# A helical minibinder against histidinol-phosphatase

An aspartate stands out in this site on histidinol-phosphatase from Fusobacteriaceae, sitting beside a second one in a loop crowded with acidic and hydroxyl side chains. Several tyrosines lie further along the surface, and a 79-residue minibinder lays two helices across the site.

Target sequence: MFDYHIHSEFSDDSTEKMSNIVEEAIKKGGKKLCFTEHMEFNYPHEELKFELDYDAYKSEFERIKSIYGKKIDLYMGVEMGIQGNDREIKETIKYAKNHEFDFIIASAHCLEGEDLYSMDPETQNIDEFFTRYFHEMLSVFKQYNDYDVVGHIDLIRRYFLKAHDHKLEKSQDVLRELLSHVINNGKGIEINTGGLFYKSANINPTLDILKLYREMGGEIITIGSDAHVAERVMSNYSKAIEALDTAGFKYVTTFSKREKEFHKIK

Starting binder: MSKEERYLELVKEAYQNFVKYFQKRHKELNEEFLERLNNSGDPEDLEKEIERFVEEYPKNVRKSLVMFKRALKQIRKQF

Predicted starting complex, target first:
Amino acid sequence: MFDYHIHSEFSDDSTEKMSNIVEEAIKKGGKKLCFTEHMEFNYPHEELKFELDYDAYKSEFERIKSIYGKKIDLYMGVEMGIQGNDREIKETIKYAKNHEFDFIIASAHCLEGEDLYSMDPETQNIDEFFTRYFHEMLSVFKQYNDYDVVGHIDLIRRYFLKAHDHKLEKSQDVLRELLSHVINNGKGIEINTGGLFYKSANINPTLDILKLYREMGGEIITIGSDAHVAERVMSNYSKAIEALDTAGFKYVTTFSKREKEFHKIK
Amino acid sequence: MSKEERYLELVKEAYQNFVKYFQKRHKELNEEFLERLNNSGDPEDLEKEIERFVEEYPKNVRKSLVMFKRALKQIRKQF
Repeated sequence: MFDYHIHSEFSDDSTEKMSNIVEEAIKKGGKKLCFTEHMEFNYPHEELKFELDYDAYKSEFERIKSIYGKKIDLYMGVEMGIQGNDREIKETIKYAKNHEFDFIIASAHCLEGEDLYSMDPETQNIDEFFTRYFHEMLSVFKQYNDYDVVGHIDLIRRYFLKAHDHKLEKSQDVLRELLSHVINNGKGIEINTGGLFYKSANINPTLDILKLYREMGGEIITIGSDAHVAERVMSNYSKAIEALDTAGFKYVTTFSKREKEFHKIK
Repeated sequence: MSKEERYLELVKEAYQNFVKYFQKRHKELNEEFLERLNNSGDPEDLEKEIERFVEEYPKNVRKSLVMFKRALKQIRKQF
């Protein structure tokens, strides 16, 4: 089992110690574990800043690796929050260039400067919302390529009841353009199992998007729990493997020092 | 189950999770603090460890409360 999307107390939305996460992953028989702490410039929240203290993070990671590294493979990554403004794009490019990570997720937690988690669902036309969301990501990725996978590409589904099972027929053109750009630039997407704990009760992205990505020639794909507490690390790994198999994947991807490795799912 | 009963059920669950993880972190912070005190040799080192705890503990409390508020906001969006 591999988990390539995890948050500890170095993320503003978790209080969990790295050691607790690693011990739980070992107990569950995990083989590879990549921390992916939040870093996002100008995150639009009163109290959550997502300003990653890289030196403190690296220091604790190295300490944890020295203790547990013979029992499980440990990697130091980041979940880079992307936003559509030129200022945030430039700061994101600079941060990724100036800091060493094993793995970089690029995730859109905002749309047009507003936090998805905090948005009022009654103000949204869902078809337009998905289209604008995919369009903003595509706009960012045309300027920013220092990442490995796109995080939870349909995250809207997790936070809005109307979006849970919404058919993306009206957003197909922009979704295909986004996926084509990702593939053509040698990047991947993630399967995120964290949505199974939400009312949506589904992986991100949903199976239809996974099938589309595979049909378009997508190969690079990671699995992550989005755990913010130790007990959720490696959660629902079998459901992610089932989705990969159904979508026609034969391999799952892991990363070390920004270099990918492919593992048979059986 | 009515919409109101379900909403209350989710709010109670979010509160129980907040208490669970706050108490866990509170216990960890206390144990770490006592361990640092036991390893301190003189009054100046003890004062530095006390100062560190006084600074660290409220930040943890605040983070836990923010996470609880955020969970409640997400629950409200479902209704």

All structures and outcomes here are computed, and none is confirmed by experiment. Each mutant carries substitutions in the binder and is compared with the running best, initially the starting binder.

## The acidic loop and its neighbours

Now, when it comes to p.Arg25Pro/p.Glu32Arg/p.Met67Lys, predicted binding gets much worse. Previously, Arg25 and Glu32 on binder helix 1 form salt bridges with target Glu9 and Lys17, respectively, while Met67 on helix 2 rests against target Asp13 and Ser14. The mutant cannot be placed reliably, so its contacts are unknown. A helix-breaking proline and a positive charge facing a lysine are both plausible liabilities.

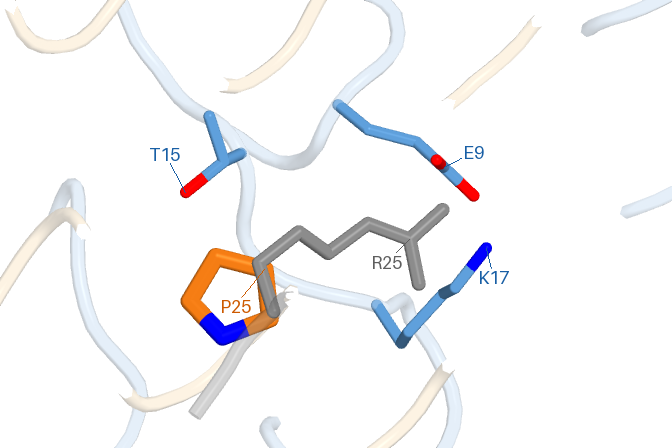
The p.Arg25Pro site with target Glu9, Thr15 and Lys17, showing the old side chain in gray, the new in orange and target residues in blue. Here and below, any dashes link polar atoms that lie close in one sampled model; the description keeps to bonds found in a majority of the models.

Relative to the running best, p.Arg62Leu/p.Lys63Glu seems to strongly disfavor complex formation in the model. On binder helix 2, Arg62 pairs with target Glu47, and Lys63 hydrogen-bonds to the backbone of target Glu9, Ser11 and Ser14. No dependable arrangement emerges for the mutant. Leucine cannot form a salt bridge, and glutamate would probably be repelled by the backbone oxygens that suit lysine.

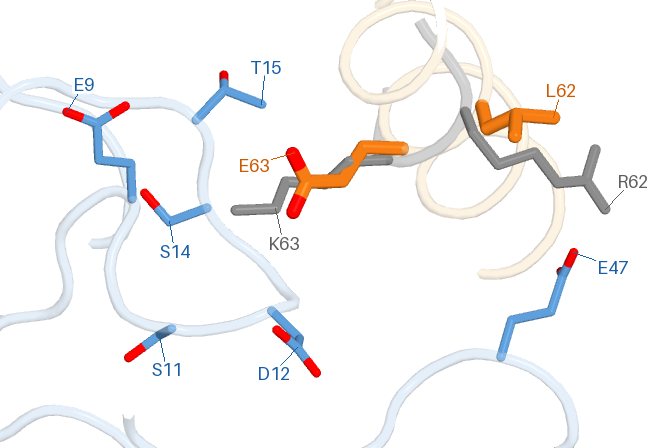
The p.Arg62Leu/p.Lys63Glu mutant laid onto the earlier pose, with target Glu9, Ser11, Asp12, Ser14, Thr15 and Glu47.

## Around the target's Glu231 and tyrosines

Summary for p.Tyr21Phe/p.Ala71Val/p.Lys73Phe: a predicted setback. Binder Phe21 still lies against target Val229 and Glu231, but lacks the hydroxyl that bonded to Glu231. On helix 2, Val71 only grazes target Tyr117 and Phe73 leans on target Ser118, like their predecessors. The lost hydrogen bond is a likely cost, though it is not tested alone.

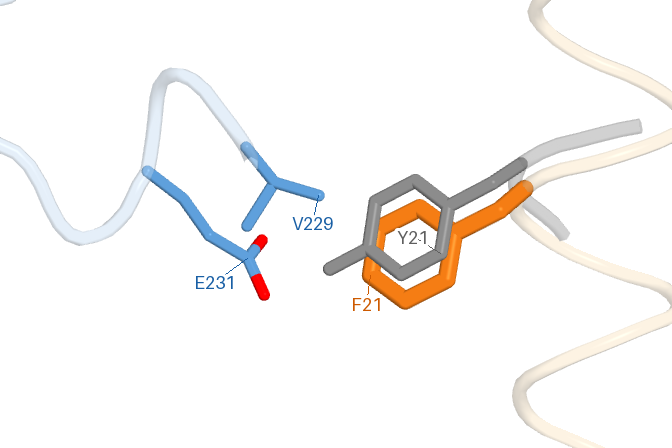
The p.Tyr21Phe site with target Val229 and Glu231.

The p.Gln74Phe/p.Phe79Trp mutant, modelled in complex with the target, is seemingly a stronger binder and becomes the running best. Binder Gln74 touches target Tyr117 and bonds to the Tyr159 backbone; Phe74 instead nestles among Tyr117, Tyr159 and Tyr198. Binder Gln78 leaves target Lys199 and takes up a bond to the Tyr159 backbone, Arg70 switches from target Asp13 to Asp115, and Lys73 loses target Ser118. Terminal position 79 has no lasting contact either way, so aromatic packing at 74 is the likelier explanation, although the two are not separated.

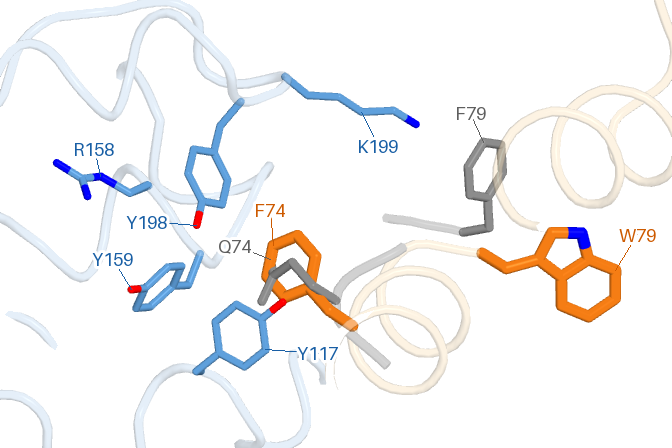
The p.Gln74Phe/p.Phe79Trp substitutions with target Tyr117, Arg158, Tyr159, Tyr198 and Lys199.

Predicted affinity (p.Leu10Gln/p.Arg25Tyr/p.Phe74Ile): a steep decline from the running best. Binder Tyr25 still touches target Thr15 but forfeits the salt bridge to Glu9. Ile74 reaches the same tyrosines without a flat ring to offer them, and Arg70 swings back from target Asp115 to Asp13. Position 10 merely brushes target Lys199 throughout. Lost charge pairing and a poorer fit may both contribute.

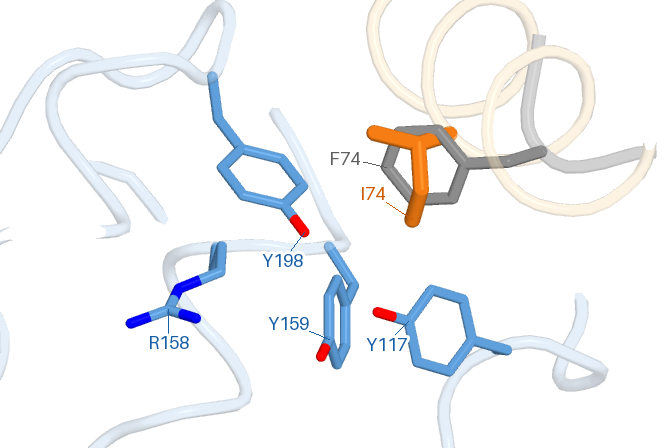
The p.Phe74Ile site with target Tyr117, Arg158, Tyr159 and Tyr198.

When it comes to p.Tyr21Leu/p.Lys24Pro, modelled binding gets far worse. Binder Leu21 keeps target Val229 but loses Glu231 entirely, and Pro24 gives up lysine's salt bridge with target Glu16. Further along, binder Arg25 ends up near the like-charged target Lys17. Proline may distort helix 1, compounding the loss of these polar contacts.

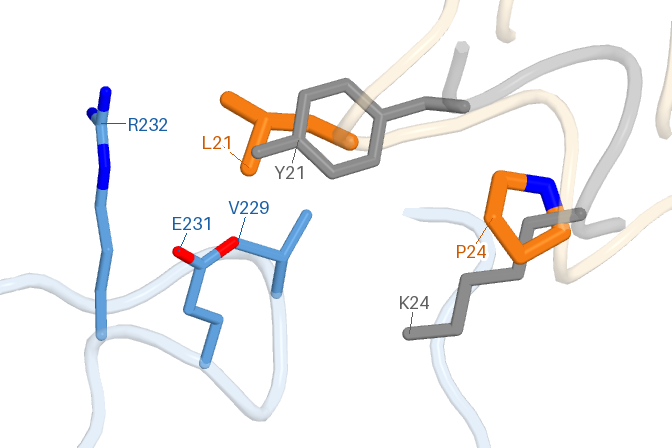
The p.Tyr21Leu/p.Lys24Pro substitutions with target Val229, Glu231 and Arg232, the old binder laid onto the new pose.

Relative to the running best, p.Arg62Ala/p.Phe74Trp is predicted to disfavor complex formation. Binder Ala62 cannot reach target Glu47, although Lys69 picks up that salt bridge. Trp74 meets the same tyrosines as phenylalanine, but binder Arg70 trades target Asp115 for Asp13, and Gln78 loses its bond to the target Tyr159 backbone. The larger ring may displace its neighbours, or the missing arginine may account for the drop.

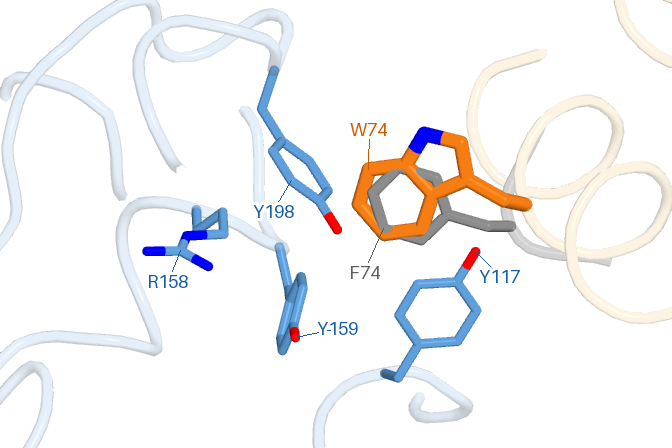
The p.Phe74Trp site with target Tyr117, Arg158, Tyr159 and Tyr198.

Summary for p.Lys20Met/p.Glu32Tyr: a large predicted setback. The binder loses its salt bridges from position 20 to target Glu231 and from 32 to target Lys17, and neither replacement finds a stable partner. Binder Lys24 now pairs with Glu231, but Tyr21 lets go of it, and Arg25 approaches the positive Lys17. This suggests a wider slippage of helix 1 that cannot be assigned to either substitution.

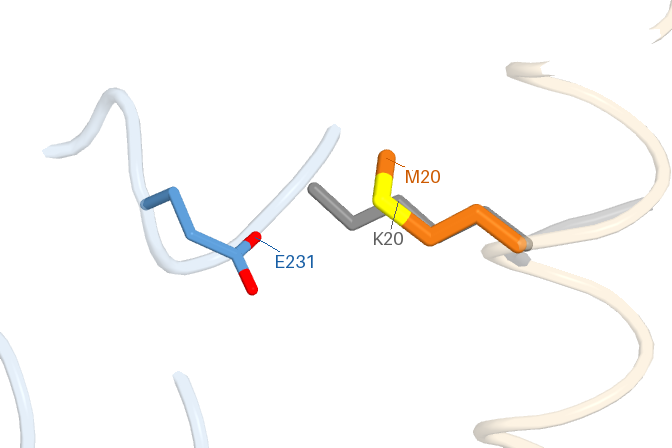
The p.Lys20Met site with target Glu231.

## The end of helix 2 and the flank of helix 1

The p.Met67Ile/p.Ala71Lys/p.Gln78Met mutant is modelled as a stronger binder and becomes the running best. Binder Met78 exchanges glutamine's backbone hydrogen bond for nonpolar contact with target Tyr159 and Leu161. Beside it, binder Lys77 recovers its starting bond to the Tyr159 backbone and its contact with target Phe160. Ile67 covers target Asp13 and Ser14 as methionine did, and Lys71 still only skims target Tyr117. A flexible hydrophobic chain plausibly suits the patch facing 78, but the gain belongs to the whole set.

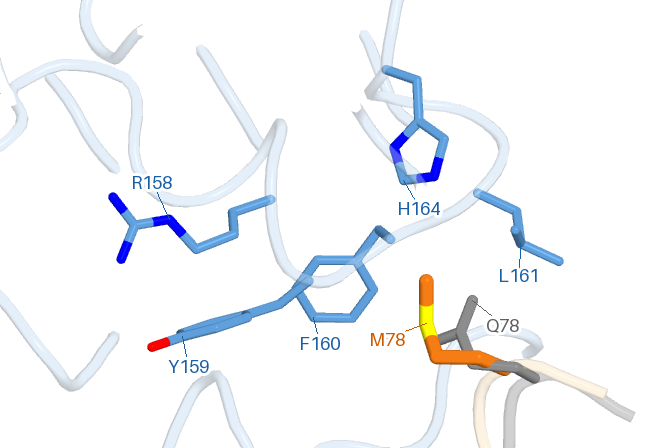
The p.Gln78Met site with target Arg158, Tyr159, Phe160, Leu161 and His164.

Predicted affinity (p.Arg6Glu/p.Lys20Tyr): no real departure from the running best, which stays in place. Binder position 6 has no persistent target contact with either charge. Tyr20 hardly reaches target Glu231, so lysine's salt bridge disappears at little apparent cost. That bridge looks dispensable, suggesting that its loss alone does not explain the earlier drop with p.Lys20Met/p.Glu32Tyr.

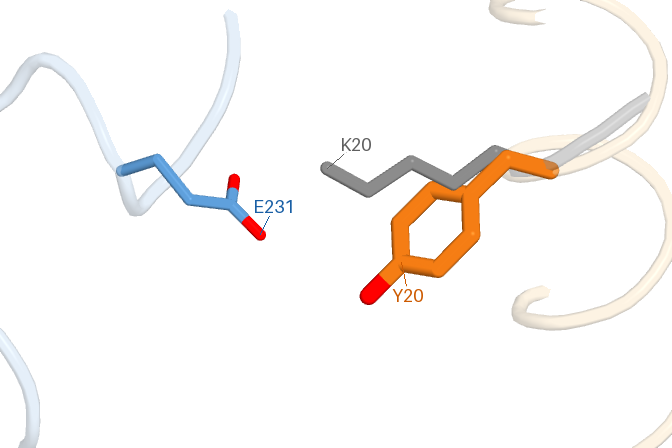
The p.Lys20Tyr site with target Glu231.

When it comes to p.Lys24Met/p.Arg70Glu/p.Met78Lys, predicted binding gets much worse. Binder Met24 loses target Glu16. Arg70 pairs with target Asp115, bonds to Tyr43 and lies along Leu48 and Tyr117, whereas Glu70 abandons these for target His45. Lys78 leaves target Leu161 and bonds to the backbone of Leu116 and Met119, which binder Lys77 releases along with Tyr117. The charge reversal probably fits poorly, and the neighbouring lysines may compete for one site.

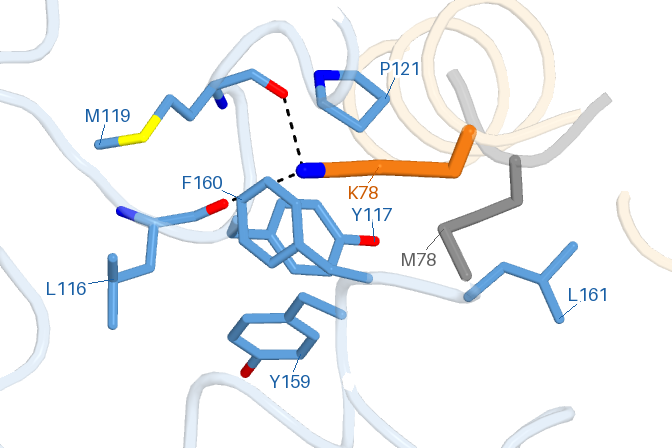
The p.Met78Lys site with target Leu116, Tyr117, Met119, Pro121, Tyr159, Phe160 and Leu161.

Relative to the running best, p.Ile67Lys/p.Phe74Ile is expected to strongly disfavor complex formation. It replaces the binder's nonpolar cover over target Asp13 and Ser14 and its ring among the target tyrosines. The model finds no trustworthy placement, so new contacts cannot explain the result. Each substitution also appears in an earlier mutant that fares badly, and lysine at 67 shows no sign of profiting from the nearby aspartates.

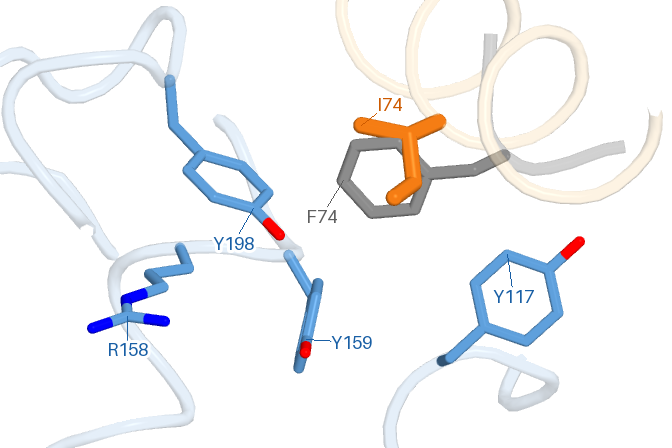
The p.Phe74Ile site with target Tyr117, Arg158, Tyr159 and Tyr198.

Summary for p.Arg6Glu/p.Gln23Asn/p.Phe33Trp: a neutral change in the prediction, and it is not carried forward. These positions on binder helix 1 have no sustained target contact before or after. Reversing a charge, shortening an amide and enlarging a ring seem tolerable here, presumably because the interface does not depend on them.

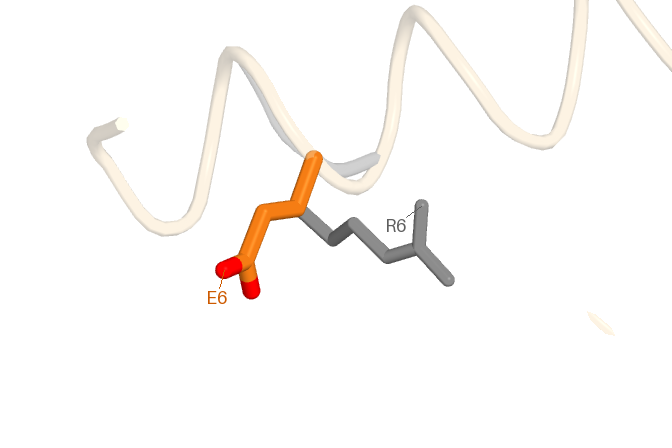
The p.Arg6Glu site, with no target residue close enough to draw.

## Helix 2 along the target's loops

The p.Lys20Arg/p.Lys63Ala/p.Ile67Leu mutant, modelled with the target, is seemingly a far weaker binder. Binder Arg20 preserves the salt bridge to target Glu231. Ala63, however, loses the backbone bonds to target Glu9, Ser11 and Ser14 and only grazes Thr15, while Leu67 keeps target Asp13 but loses Ser14. Removing the lysine's amino group from this loop is the most plausible cause, though it is not isolated.

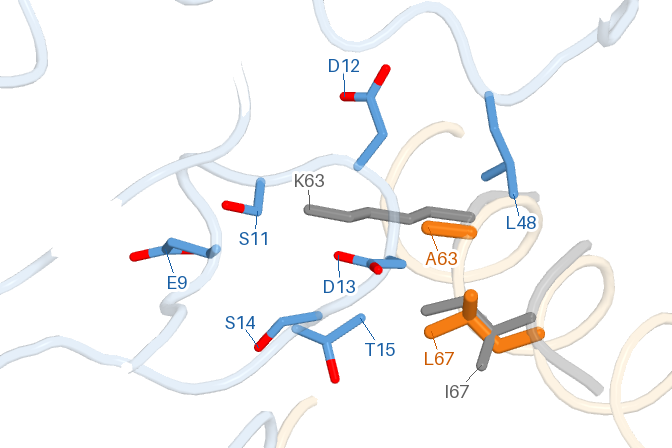
The p.Lys63Ala/p.Ile67Leu substitutions with target Glu9, Ser11, Asp12, Asp13, Ser14, Thr15 and Leu48.

Predicted affinity (p.Lys24Ser/p.Arg62Lys/p.Ile67Thr): a sharp decline from the running best. Binder Ser24 falls short of target Glu16. Lys62 retains a positive charge yet scarcely meets target Glu47, and Thr67 makes only glancing contact with target Asp12 and Asp13. Each replacement is smaller than its predecessor, suggesting that reach matters as well as charge.

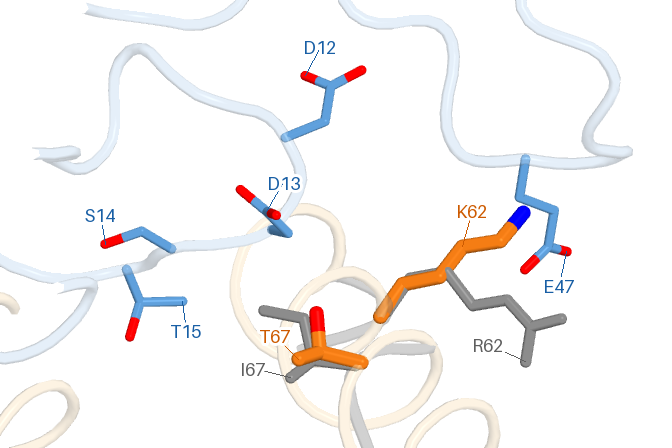
The p.Arg62Lys/p.Ile67Thr substitutions with target Asp12, Asp13, Ser14, Thr15 and Glu47.

When it comes to p.Lys63Leu/p.Lys71Arg/p.Lys77Arg, computed binding gets much worse. Binder Leu63 touches target Thr15 but cannot supply lysine's hydrogen bonds, and Arg71 stays marginal beside target Tyr117 and Tyr198. Lys77 bonds to the backbone of target Leu116, Tyr117, Met119 and Tyr159; Arg77 keeps only Tyr117 and rests on Ser118 and Met119. Its broad, flat tip may fit this site less well than a compact amino group, although the loss at 63 could dominate.

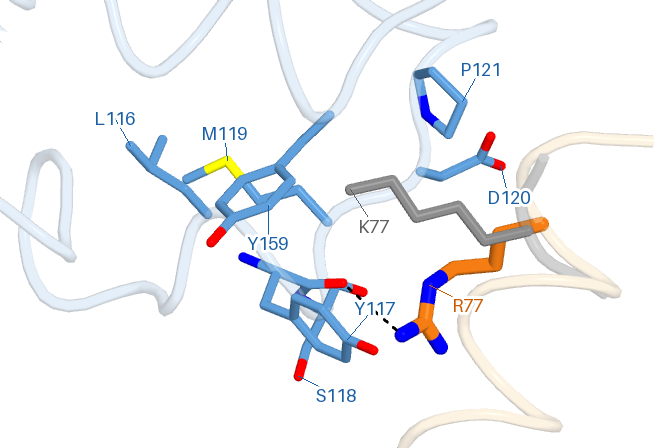
The p.Lys77Arg site with target Leu116, Tyr117, Ser118, Met119, Asp120, Pro121 and Tyr159.

Relative to the running best, p.Lys24His/p.Arg70Lys/p.Phe74Leu is predicted to heavily disfavor complex formation. Binder His24 loses target Glu16 and just brushes Asn20. Lys70 stays against target Leu48 and Tyr117, gaining a backbone hydrogen bond with the latter, but loses Asp115 and Tyr43. Leu74 no longer reaches target Tyr159. New contacts from binder Arg25 to target Thr15 and Lys17 apparently do not offset these losses.

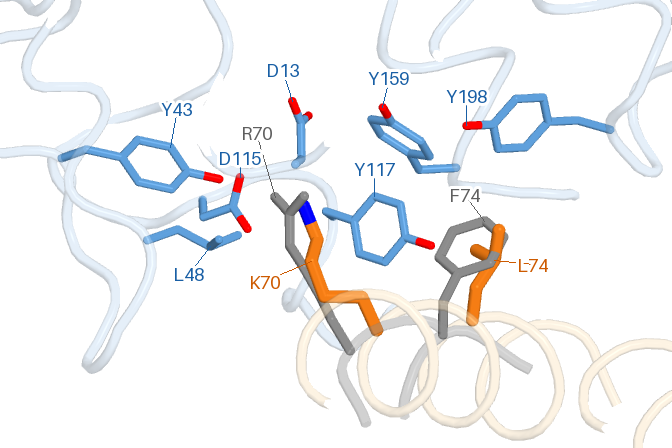
The p.Arg70Lys/p.Phe74Leu substitutions with target Asp13, Tyr43, Leu48, Asp115, Tyr117, Tyr159 and Tyr198.

## The interface as a whole

The overall best carries p.Met67Ile/p.Ala71Lys/p.Gln74Phe/p.Gln78Met/p.Phe79Trp. Its predicted binding is far better than that of the starting binder, and its interface is modelled with confidence.

Final binder: MSKEERYLELVKEAYQNFVKYFQKRHKELNEEFLERLNNSGDPEDLEKEIERFVEEYPKNVRKSLVIFKRKLKFIRKMW

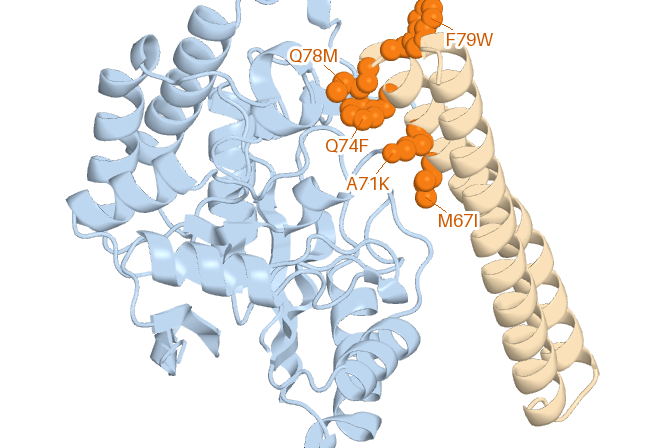
The whole final complex, with the target pale blue, the binder pale orange and side chains that differ from the start as orange spheres.

Because every mutant combines substitutions, preferences at single positions remain inferences. On binder helix 2, the predictions favor lysines at 63 and 77, each bonding to a cluster of target backbone groups, and arginines at 62 and 70, reaching target Glu47 and Asp115. They favor nonpolar side chains alongside: isoleucine or methionine at 67 over target Asp13 and Ser14, phenylalanine at 74 among the target tyrosines, and methionine at 78 against target Tyr159 and Leu161.

On binder helix 1, they favor Tyr21 with its hydroxyl on target Glu231, and Lys24, Arg25 and Glu32 opposite target Glu16, Glu9 and Lys17, respectively. Binder positions 6, 20, 23 and 33 appear more forgiving.

The predictions argue against prolines within helix 1, reversed charges at 32, 63 or 70, lysine at 67 or 78, and aliphatic side chains at 74. Even swapping lysine and arginine at 62, 70 or 77 loses modelled contacts, so this target appears to want the shape and reach of each side chain as well as its charge.